# Reading a nanobody interface with a VRR-NUC protein, variant by variant

The target is a VRR-NUC domain-containing protein from Sphingomonas: MTRIRRQSPPKLAERPIQRANIQLLAMMGCHAVHTPNGSHLAGDAVARAKQTAALKGDGVRPGFPDLTVLDQRQPRVGFMEVKREGRVDLDPDQVWWRDELQRLGFPWALVNTPDGGAVALRSWGWR

The starting binder is a 126-residue nanobody: EVQLVESGGGLVQPGGSLRLSCAASGFTINDRTVIHWVRRAPGKGEELVARLIPLIDYTYYADSVKGRFTISADISKNTAYLQMNSLRVEDTAVYYCARSRIYIGNGIVSYHIDHWGQGTLVTVSS

Predicted starting complex, target first:
């Protein structure tokens, strides 16, 4: 008997995943703070270039992880990049920040599920 | 060979109870195993009903079943369960057990469903 392929539920977008992780991390005793990184700028290429230059002058860094995670139990900090369900790709700025944060000794994770942040805390040894 | 075999479906009256079982073979349910229960009602797409992630002691339930359904696993029997209480006509569906394995590598934390059971039919009717 040939098996019929199942229709999968629609994949979650990034924003619901980010919100779910913030809520779950709070329940686990962490503050997850969204850090602006200059993504999702409006307008054409010229307008976006102007906005990027202004934000860069203000200290905003492209590719910086979406969430800064502060442990309420111990004075330690970690970082999480959030992607929509199924995505694991990093752009060059995100790769640079992952490598730099890890070089500095901070834990870094990419999460693309509503509960991935909790799994990341476990892998960091925080929970 | 990884297999998931569901059982325990059947005909039940509204307000009744059923316990679905999902017997696993070809792998051991452990703390990196994510167990999903997904249902498909006639004329509808698939709905995630419940999820169990033992690694972080976490369960998820769809709003439509919260307080009525309980997901669990018995490691000694390598079997997952869905206890369904206070059943309603709208719970009528084919129920599937599915598995994910949590991948953690180079900071990436992800999982996806990689195996499905055959499904078991639950009919709630007076």
């Amino acid at each position: 008997m040939t098996r019929i392929r199942r229709q999968s539920p629609p994949k979650l977008a990034e924003r619901p995943i980010q919100r779910a992780n913030i809520q779950l991390l709070a329940m686990m005793g962490c503050h997850a703070v969204h850090t602006p990184n200059g993504s999702h700028l409006a307008g054409d290429a010229v307008a976006r270039a102007k906005q990027t230059a202004a934000l860069k002058g203000d200290g905003v860094r492209p590719g910086f992880p979406d969430l800064t995670v502060l442990d309420q139990r111990q004075p330690r900090v970690g970082f999480m990049e959030v992607k929509r369900e199924g995505r694991v790709d990093l752009d060059p700025d995100q790769v640079w920040w992952r490598d730099e944060l890890q070089r500095l000794g901070f834990p870094w994770a990419l999460v693309n599920t509503p509960d991935g942040g909790a799994v990341a805390l476990r892998s960091w040894g925080w929970r | 060979e990884v297999q998931l075999v569901e059982s325990g479906g059947g005909l039940v009256q509204p307000g009744g109870s059923l316990r679905l079982s999902c017997a696993a073979s070809g792998f051991t349910i452990n703390d990196r195993t994510v167990i999903h229960w997904v249902r498909r009602a006639p004329g509808k797409g698939e709905e995630l009903v419940a999820r169990l992630i033992p690694l972080i002691d976490y369960t998820y339930y769809a709003d439509s079943v919260k307080g009525r359904f309980t997901i669990s696993a018995d490691i000694s029997k390598n079997t997952a369960y869905l206890q369904m209480n206070s059943l309603r006509v709208e719970d009528t569906a084919v129920y599937y057990c599915a598995r994910s394995r949590i991948y953690i590598g180079n900071g990436i934390v992800s999982y996806h469903i990689d195996h499905w059971g055959q499904g078991t039919l639950v009919t709630v009717s007076s």

Numbering runs sequentially along each chain, with no antibody scheme. The site includes a target helix carrying D115, V119 and R122, a strand around L110, and a loop near the N-terminus. The nanobody's CDR2 meets the helix, CDR3 spans helix and strand, and the framework touches the loop.

All structures and outcomes here are computed predictions, untested by experiment. Each variant is compared with its parent, the best design so far.

## I56Q

Binder I56, in CDR2, rests against A118, V119 and R122 on the target helix. Is I56Q predicted to be beneficial, detrimental or neutral?

Strongly detrimental. No reliable binding pose emerges, probably because a polar amide is a poor partner for this largely nonpolar patch. I56 stays.

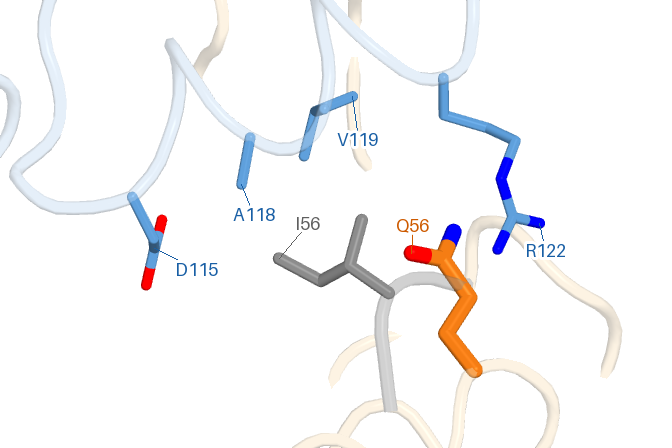
I56Q laid onto the parent's pose, with the old side chain gray, the new one orange, and target D115, A118, V119 and R122 blue. Dashes in these pictures mark polar contacts in a single prediction; the text follows the consensus of the predictions, so the two can differ.

## N106S

In CDR3, binder N106 only grazes target R98 and W108. What would you anticipate for binding with serine here?

A steep predicted decline, with no convincing placement on the target. Such light contacts don't explain so large a loss. The parent stands.

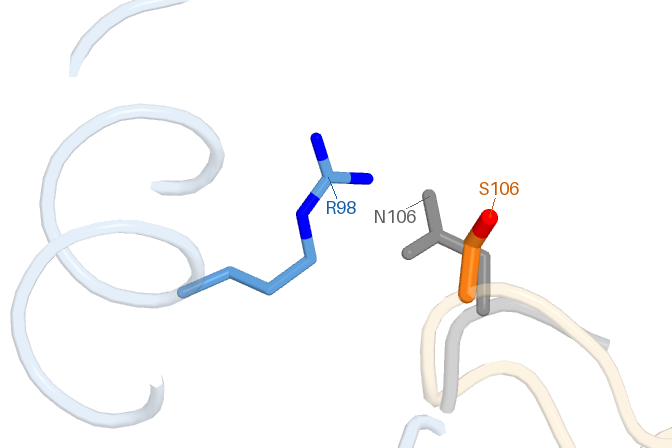
N106S beside target R98.

## I102L

Binder I102, in CDR3, leans on target V119. Is the I102L variant expected to bind more tightly or more loosely than its parent?

Far more tightly, by prediction, and it becomes the parent. Leucine still touches V119, while binder S110 gains a hydrogen bond to target N112. Moving the side chain's branch away from the backbone may let CDR3 settle better.

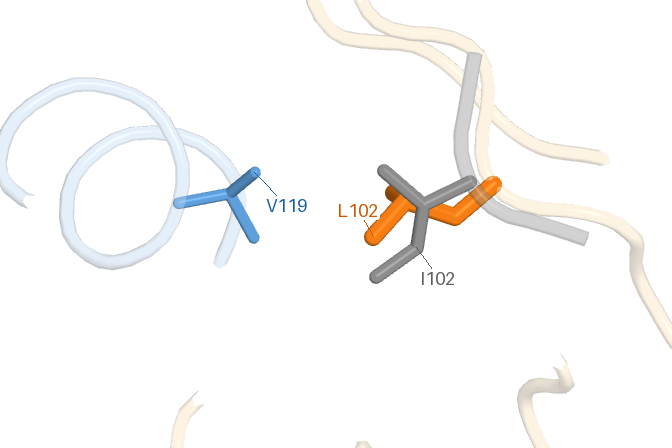
I102L beside target V119.

## R51Y+G107Y

Binder R51, in CDR2, forms a salt bridge with target D115, while G107, in CDR3, makes a backbone-to-backbone hydrogen bond with target L110. Does tyrosine at both positions help, hurt or do nothing?

It is predicted to hurt badly, leaving the pose uncertain, and the pair is dropped. Losing the charge pair or crowding the strand could be responsible; this variant cannot separate them.

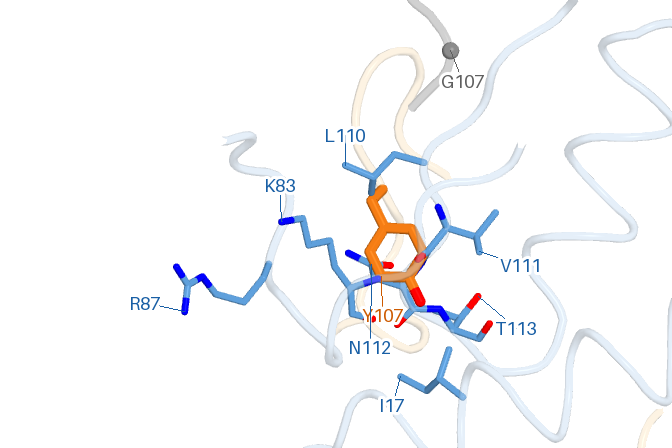
G107Y laid onto the parent's pose, near target residues including L110, V111 and N112.

## L102M+G107I

In the binder's CDR3, L102 contacts target V119 and G107 pairs with the backbone of target L110. What should happen with a flexible methionine at 102 and a branched isoleucine at 107?

Predicted binding falls sharply, with no dependable pose. Isoleucine may not suit a backbone shaped around glycine, though methionine could also contribute. Neither is kept.

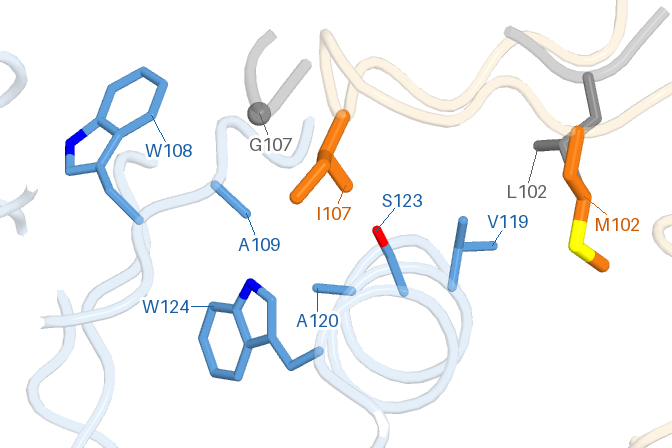
L102M+G107I among target residues including W108, A109, V119 and S123.

## I53M+G107A

Binder I53, in CDR2, lies against target D115, and binder G107 bonds to the backbone of target L110. Does I53M+G107A make a tighter or looser binder?

Much looser in the model, which cannot settle on a complex, so the parent stays. Even alanine's methyl group might be too much at 107, but I53M clouds that reading.

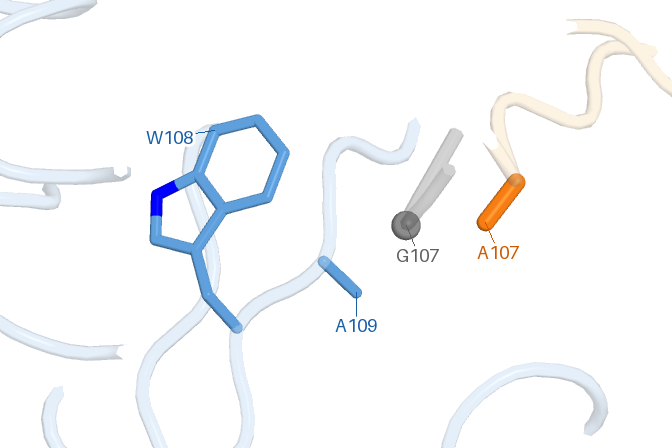
G107A laid onto the parent's pose beside target W108 and A109.

## G107Y

Here only binder G107, the backbone partner of target L110, changes. Is tyrosine on its own beneficial, detrimental or neutral?

Severely detrimental, the prediction says, and the pose is unresolved. G107Y is therefore damaging even with binder R51 intact. Glycine stays, and its small size or backbone freedom probably lets CDR3 lie along the target strand.

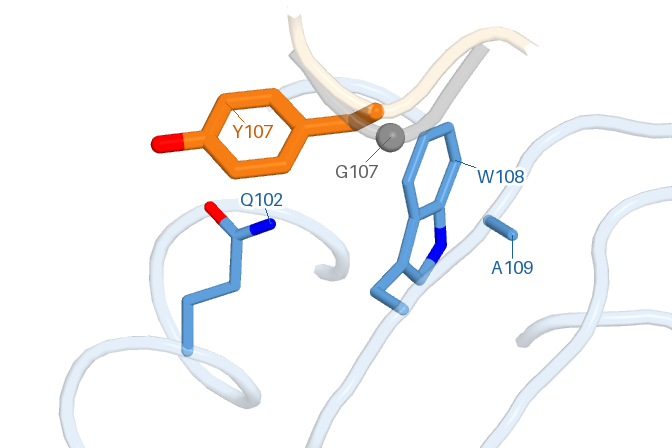
G107Y with target Q102, W108 and A109.

## Y58K

Binder Y58, in CDR2, sits against target L24 and D115. What would you expect from a positively charged lysine?

A large drop in predicted binding, without a trustworthy pose. Lysine could in principle pair with D115, but its thin, flexible chain seems a poor replacement for the ring's broad surface. Y58 remains.

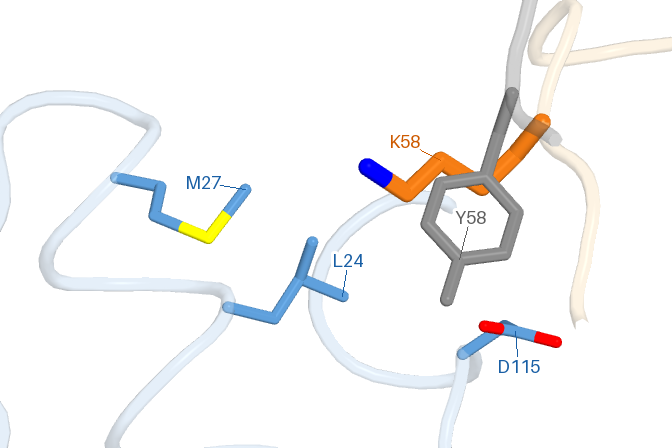
Y58K with target L24, M27 and D115.

## S110N

Binder S110, in CDR3, hydrogen-bonds to target N112. Will the larger asparagine tighten or loosen modelled binding?

It loosens it greatly in the model, and serine stays. The new residue has no lasting target contact, and the pose shifts. Binder I53, L55 and I56 lose contacts with target D115, R122 and A118, respectively, while binder D57 and Y58 take up contacts with those residues. A disturbance in CDR3 appears to spread to CDR2.

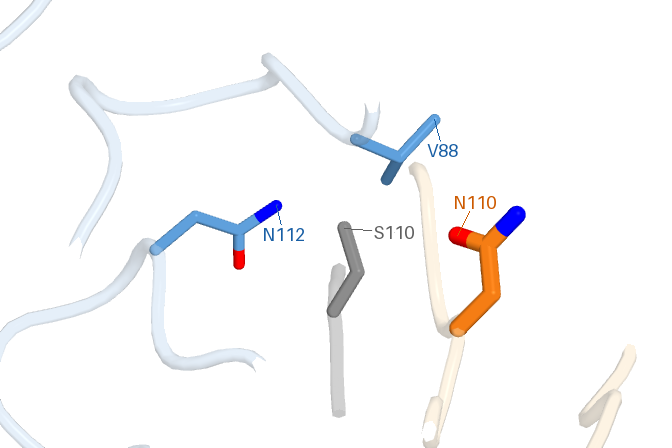
S110N with target V88 and N112.

## I53Y

Binder I53 touches target D115, as do binder R51, Y58 and Y111. Is a tyrosine at this CDR2 position helpful, harmful or neutral?

Very harmful to predicted binding, with no clear docking arrangement. The ring may be too bulky for the busy space around D115. The parent keeps isoleucine.

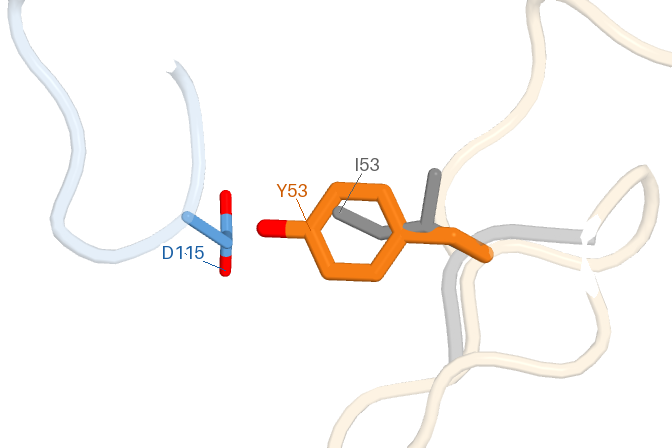
I53Y laid onto the parent's pose beside target D115.

## Y58R

Binder Y58 covers target L24 and D115. What outcome would you anticipate from arginine, with its flat, charged tip?

A large predicted decline, so tyrosine stays. Arginine still reaches L24 but loses D115, and the hydrogen bond from binder S110 to target N112 disappears. As with lysine, positive charge apparently cannot replace the ring's fit.

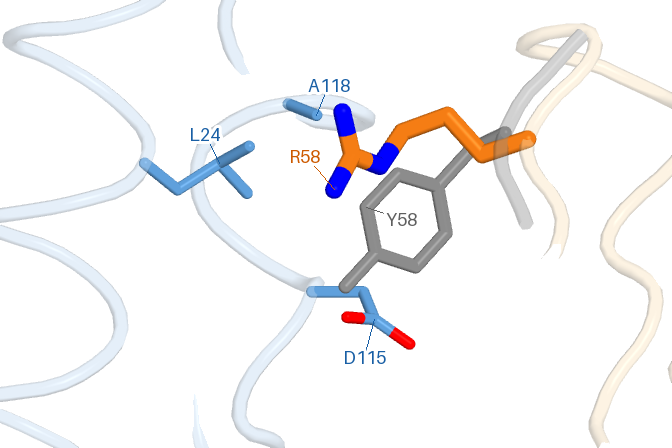
Y58R with target L24, D115 and A118.

## P54L

Binder P54 sits in CDR2 with no steady hold on the target. Is the P54L variant tighter or looser than the parent?

Tighter, by prediction, and P54L joins I102L in the new parent. Leucine makes no lasting target contact either, so contacts don't explain the gain. Removing proline's backbone constraint may help its neighbors sit against the helix.

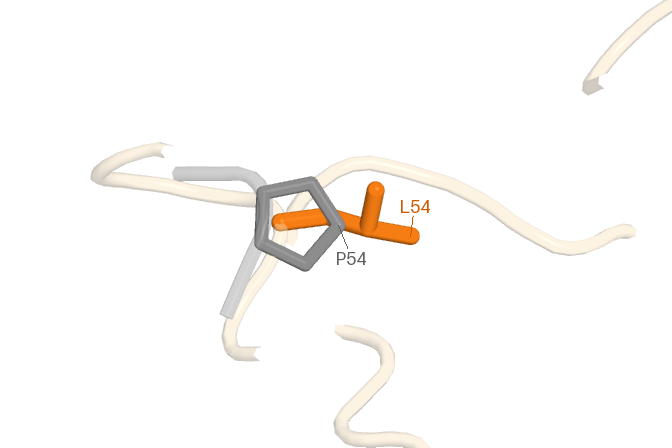
P54L, with no target residue close enough to draw.

## N106G

Binder N106 brushes target R98 and W108 from CDR3. Is removing its side chain beneficial, detrimental or neutral?

About neutral in the prediction, and the parent is retained. Glycine skims target W108, and binder Y96 gains contact with target R6. The amide looks dispensable, so serine's earlier failure may reflect loop geometry, although that variant had a different parent.

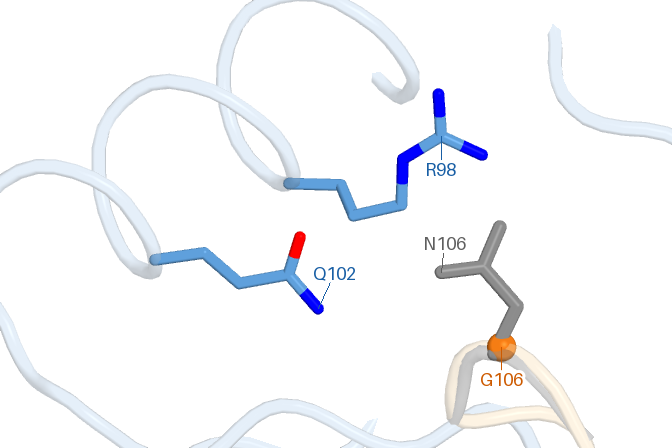
N106G with target R98 and Q102.

## S110N on the P54L parent

Binder S110 still hydrogen-bonds to target N112. What would you expect from asparagine now that CDR2 carries L54?

A predicted decline, milder than before, and serine stays. Asparagine keeps the hydrogen bond and touches target V88, but binder Y111 loses its packing against target D115. The local gain may come at its neighbor's expense.

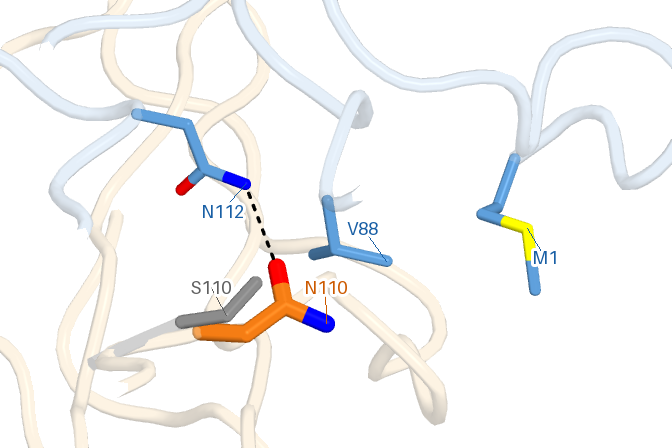
S110N with target M1, V88 and N112.

## H112D

Binder H112, in CDR3, has no persistent target contact. Does a negatively charged aspartate give a tighter or looser binder?

Far looser, as modelled, and it is not kept. Aspartate just grazes target G86 and N112. Binder Y111 gains hydrogen bonds to target T113 and G116 and takes over packing against G116 from binder V109. This reshuffling may reflect a less favorable CDR3 shape, despite the added bonds.

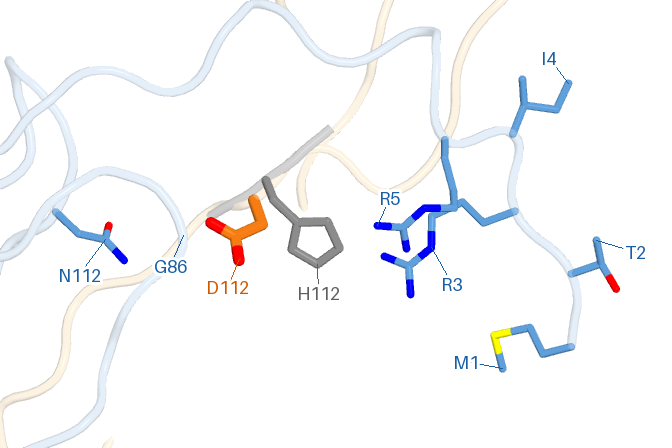
H112D with target G86, N112 and the N-terminal residues M1 to R5.

## D114E

Binder D114, late in CDR3, does not steadily engage the target. Does lengthening it to glutamate help, hurt or make no difference?

Predicted binding is essentially unchanged, so the parent stands. Glutamate finds no stable target partner either, though binder Y96 picks up target R6. Keeping the charge at a position outside the main contacts probably disturbs little.

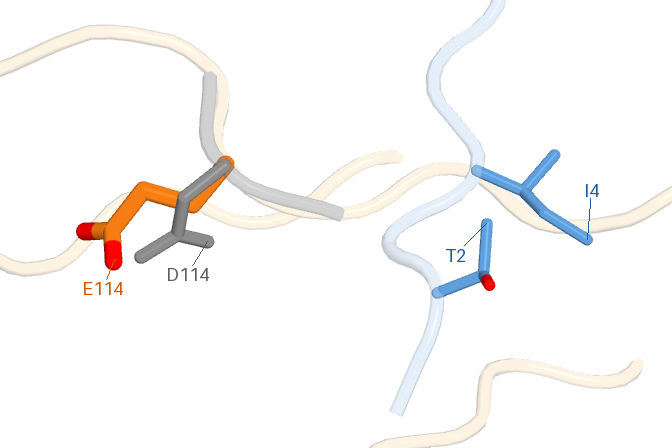
D114E with target T2 and I4.

## Y103L+H112W

Neither Y103 nor H112 in the binder's CDR3 holds a regular target contact. What follows from shrinking one to leucine and enlarging the other to tryptophan?

A large predicted loss, and both are discarded. Neither new residue engages the target steadily; binder Y96 gains target R6, while binder W116 loses target Q7. These small shifts hardly explain the result. Either substitution might disturb the loop's internal support.

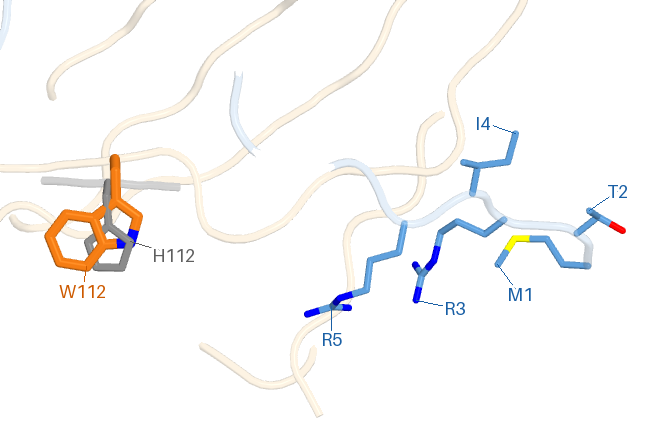
H112W with target residues M1 to R5.

## L55Y+S110D

Binder L55, in CDR2, hydrogen-bonds through its backbone to target R122, and binder S110, in CDR3, bonds to target N112. Is L55Y+S110D tighter or looser than the parent?

Tighter in the prediction, and both substitutions are carried forward. The hydrogen bonds survive, tyrosine lies against target V119 and R122, and aspartate reaches target V88, although binder W116 loses target R6. The ring may cover the helix better, and aspartate may suit N112 better than asparagine does, but neither substitution can be credited alone.

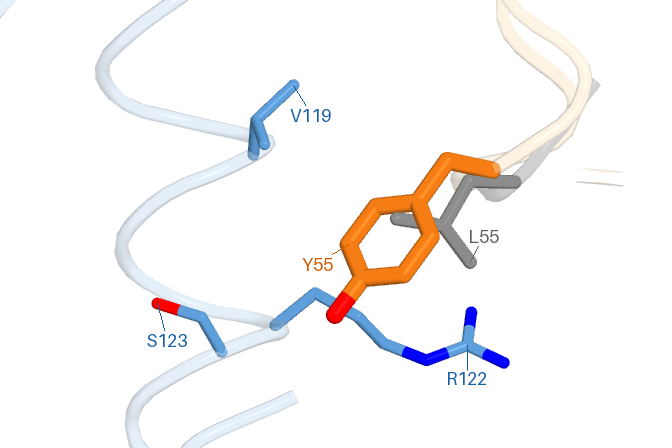
L55Y with target V119, R122 and S123.

## P54L+L55Y+I102L+S110D

The best design overall carries these four substitutions, has a confidently modelled interface, and is predicted to bind far better than the start.

Its sequence is: EVQLVESGGGLVQPGGSLRLSCAASGFTINDRTVIHWVRRAPGKGEELVARLILYIDYTYYADSVKGRFTISADISKNTAYLQMNSLRVEDTAVYYCARSRLYIGNGIVDYHIDHWGQGTLVTVSS

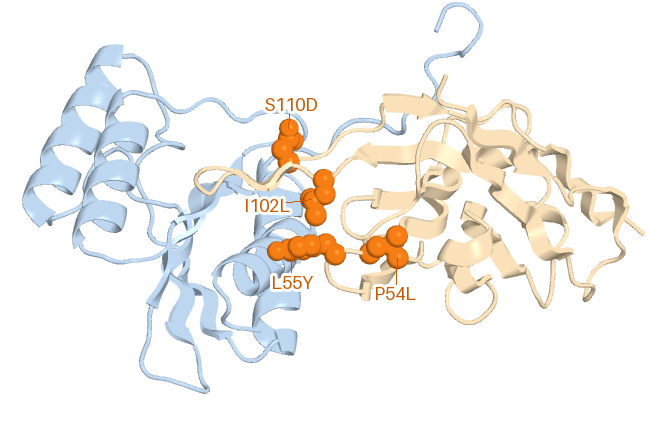
The whole final complex, with the target pale blue, the binder pale orange and side chains that differ from the start as orange spheres.

## What this target wants from a binder

On the target helix, the predictions favor nonpolar and aromatic surfaces. Binder Y55, I56, L102 and I104 gather around target V119, and shape matters: leucine does far better than isoleucine at 102. Around target D115, the favored arrangement keeps the binder's R51 salt bridge, Y111 hydrogen bond, and I53 and Y58 packing.

Along the strand, binder G107 and V109 pair with the backbone of target L110, while binder I108 lies against target V88 and L110. Binder position 110 favors a small hydrogen-bonding partner for target N112, either serine or, alongside Y55, aspartate. Leucine is preferred to proline at binder position 54, without direct contact. Framework residues V38, E46, Y96 and W116 meet target Q7 to P9, though no variant tests them.

The predictions argue against glutamine at binder position 56, tyrosine at 53, positive charge in place of Y58, serine at 106 and asparagine at 110. Every variant replacing binder G107 or H112 also fares far worse, though only G107Y and H112D are tested alone. H112 makes no steady contact with the target, so a residue outside the interface is not necessarily free to change.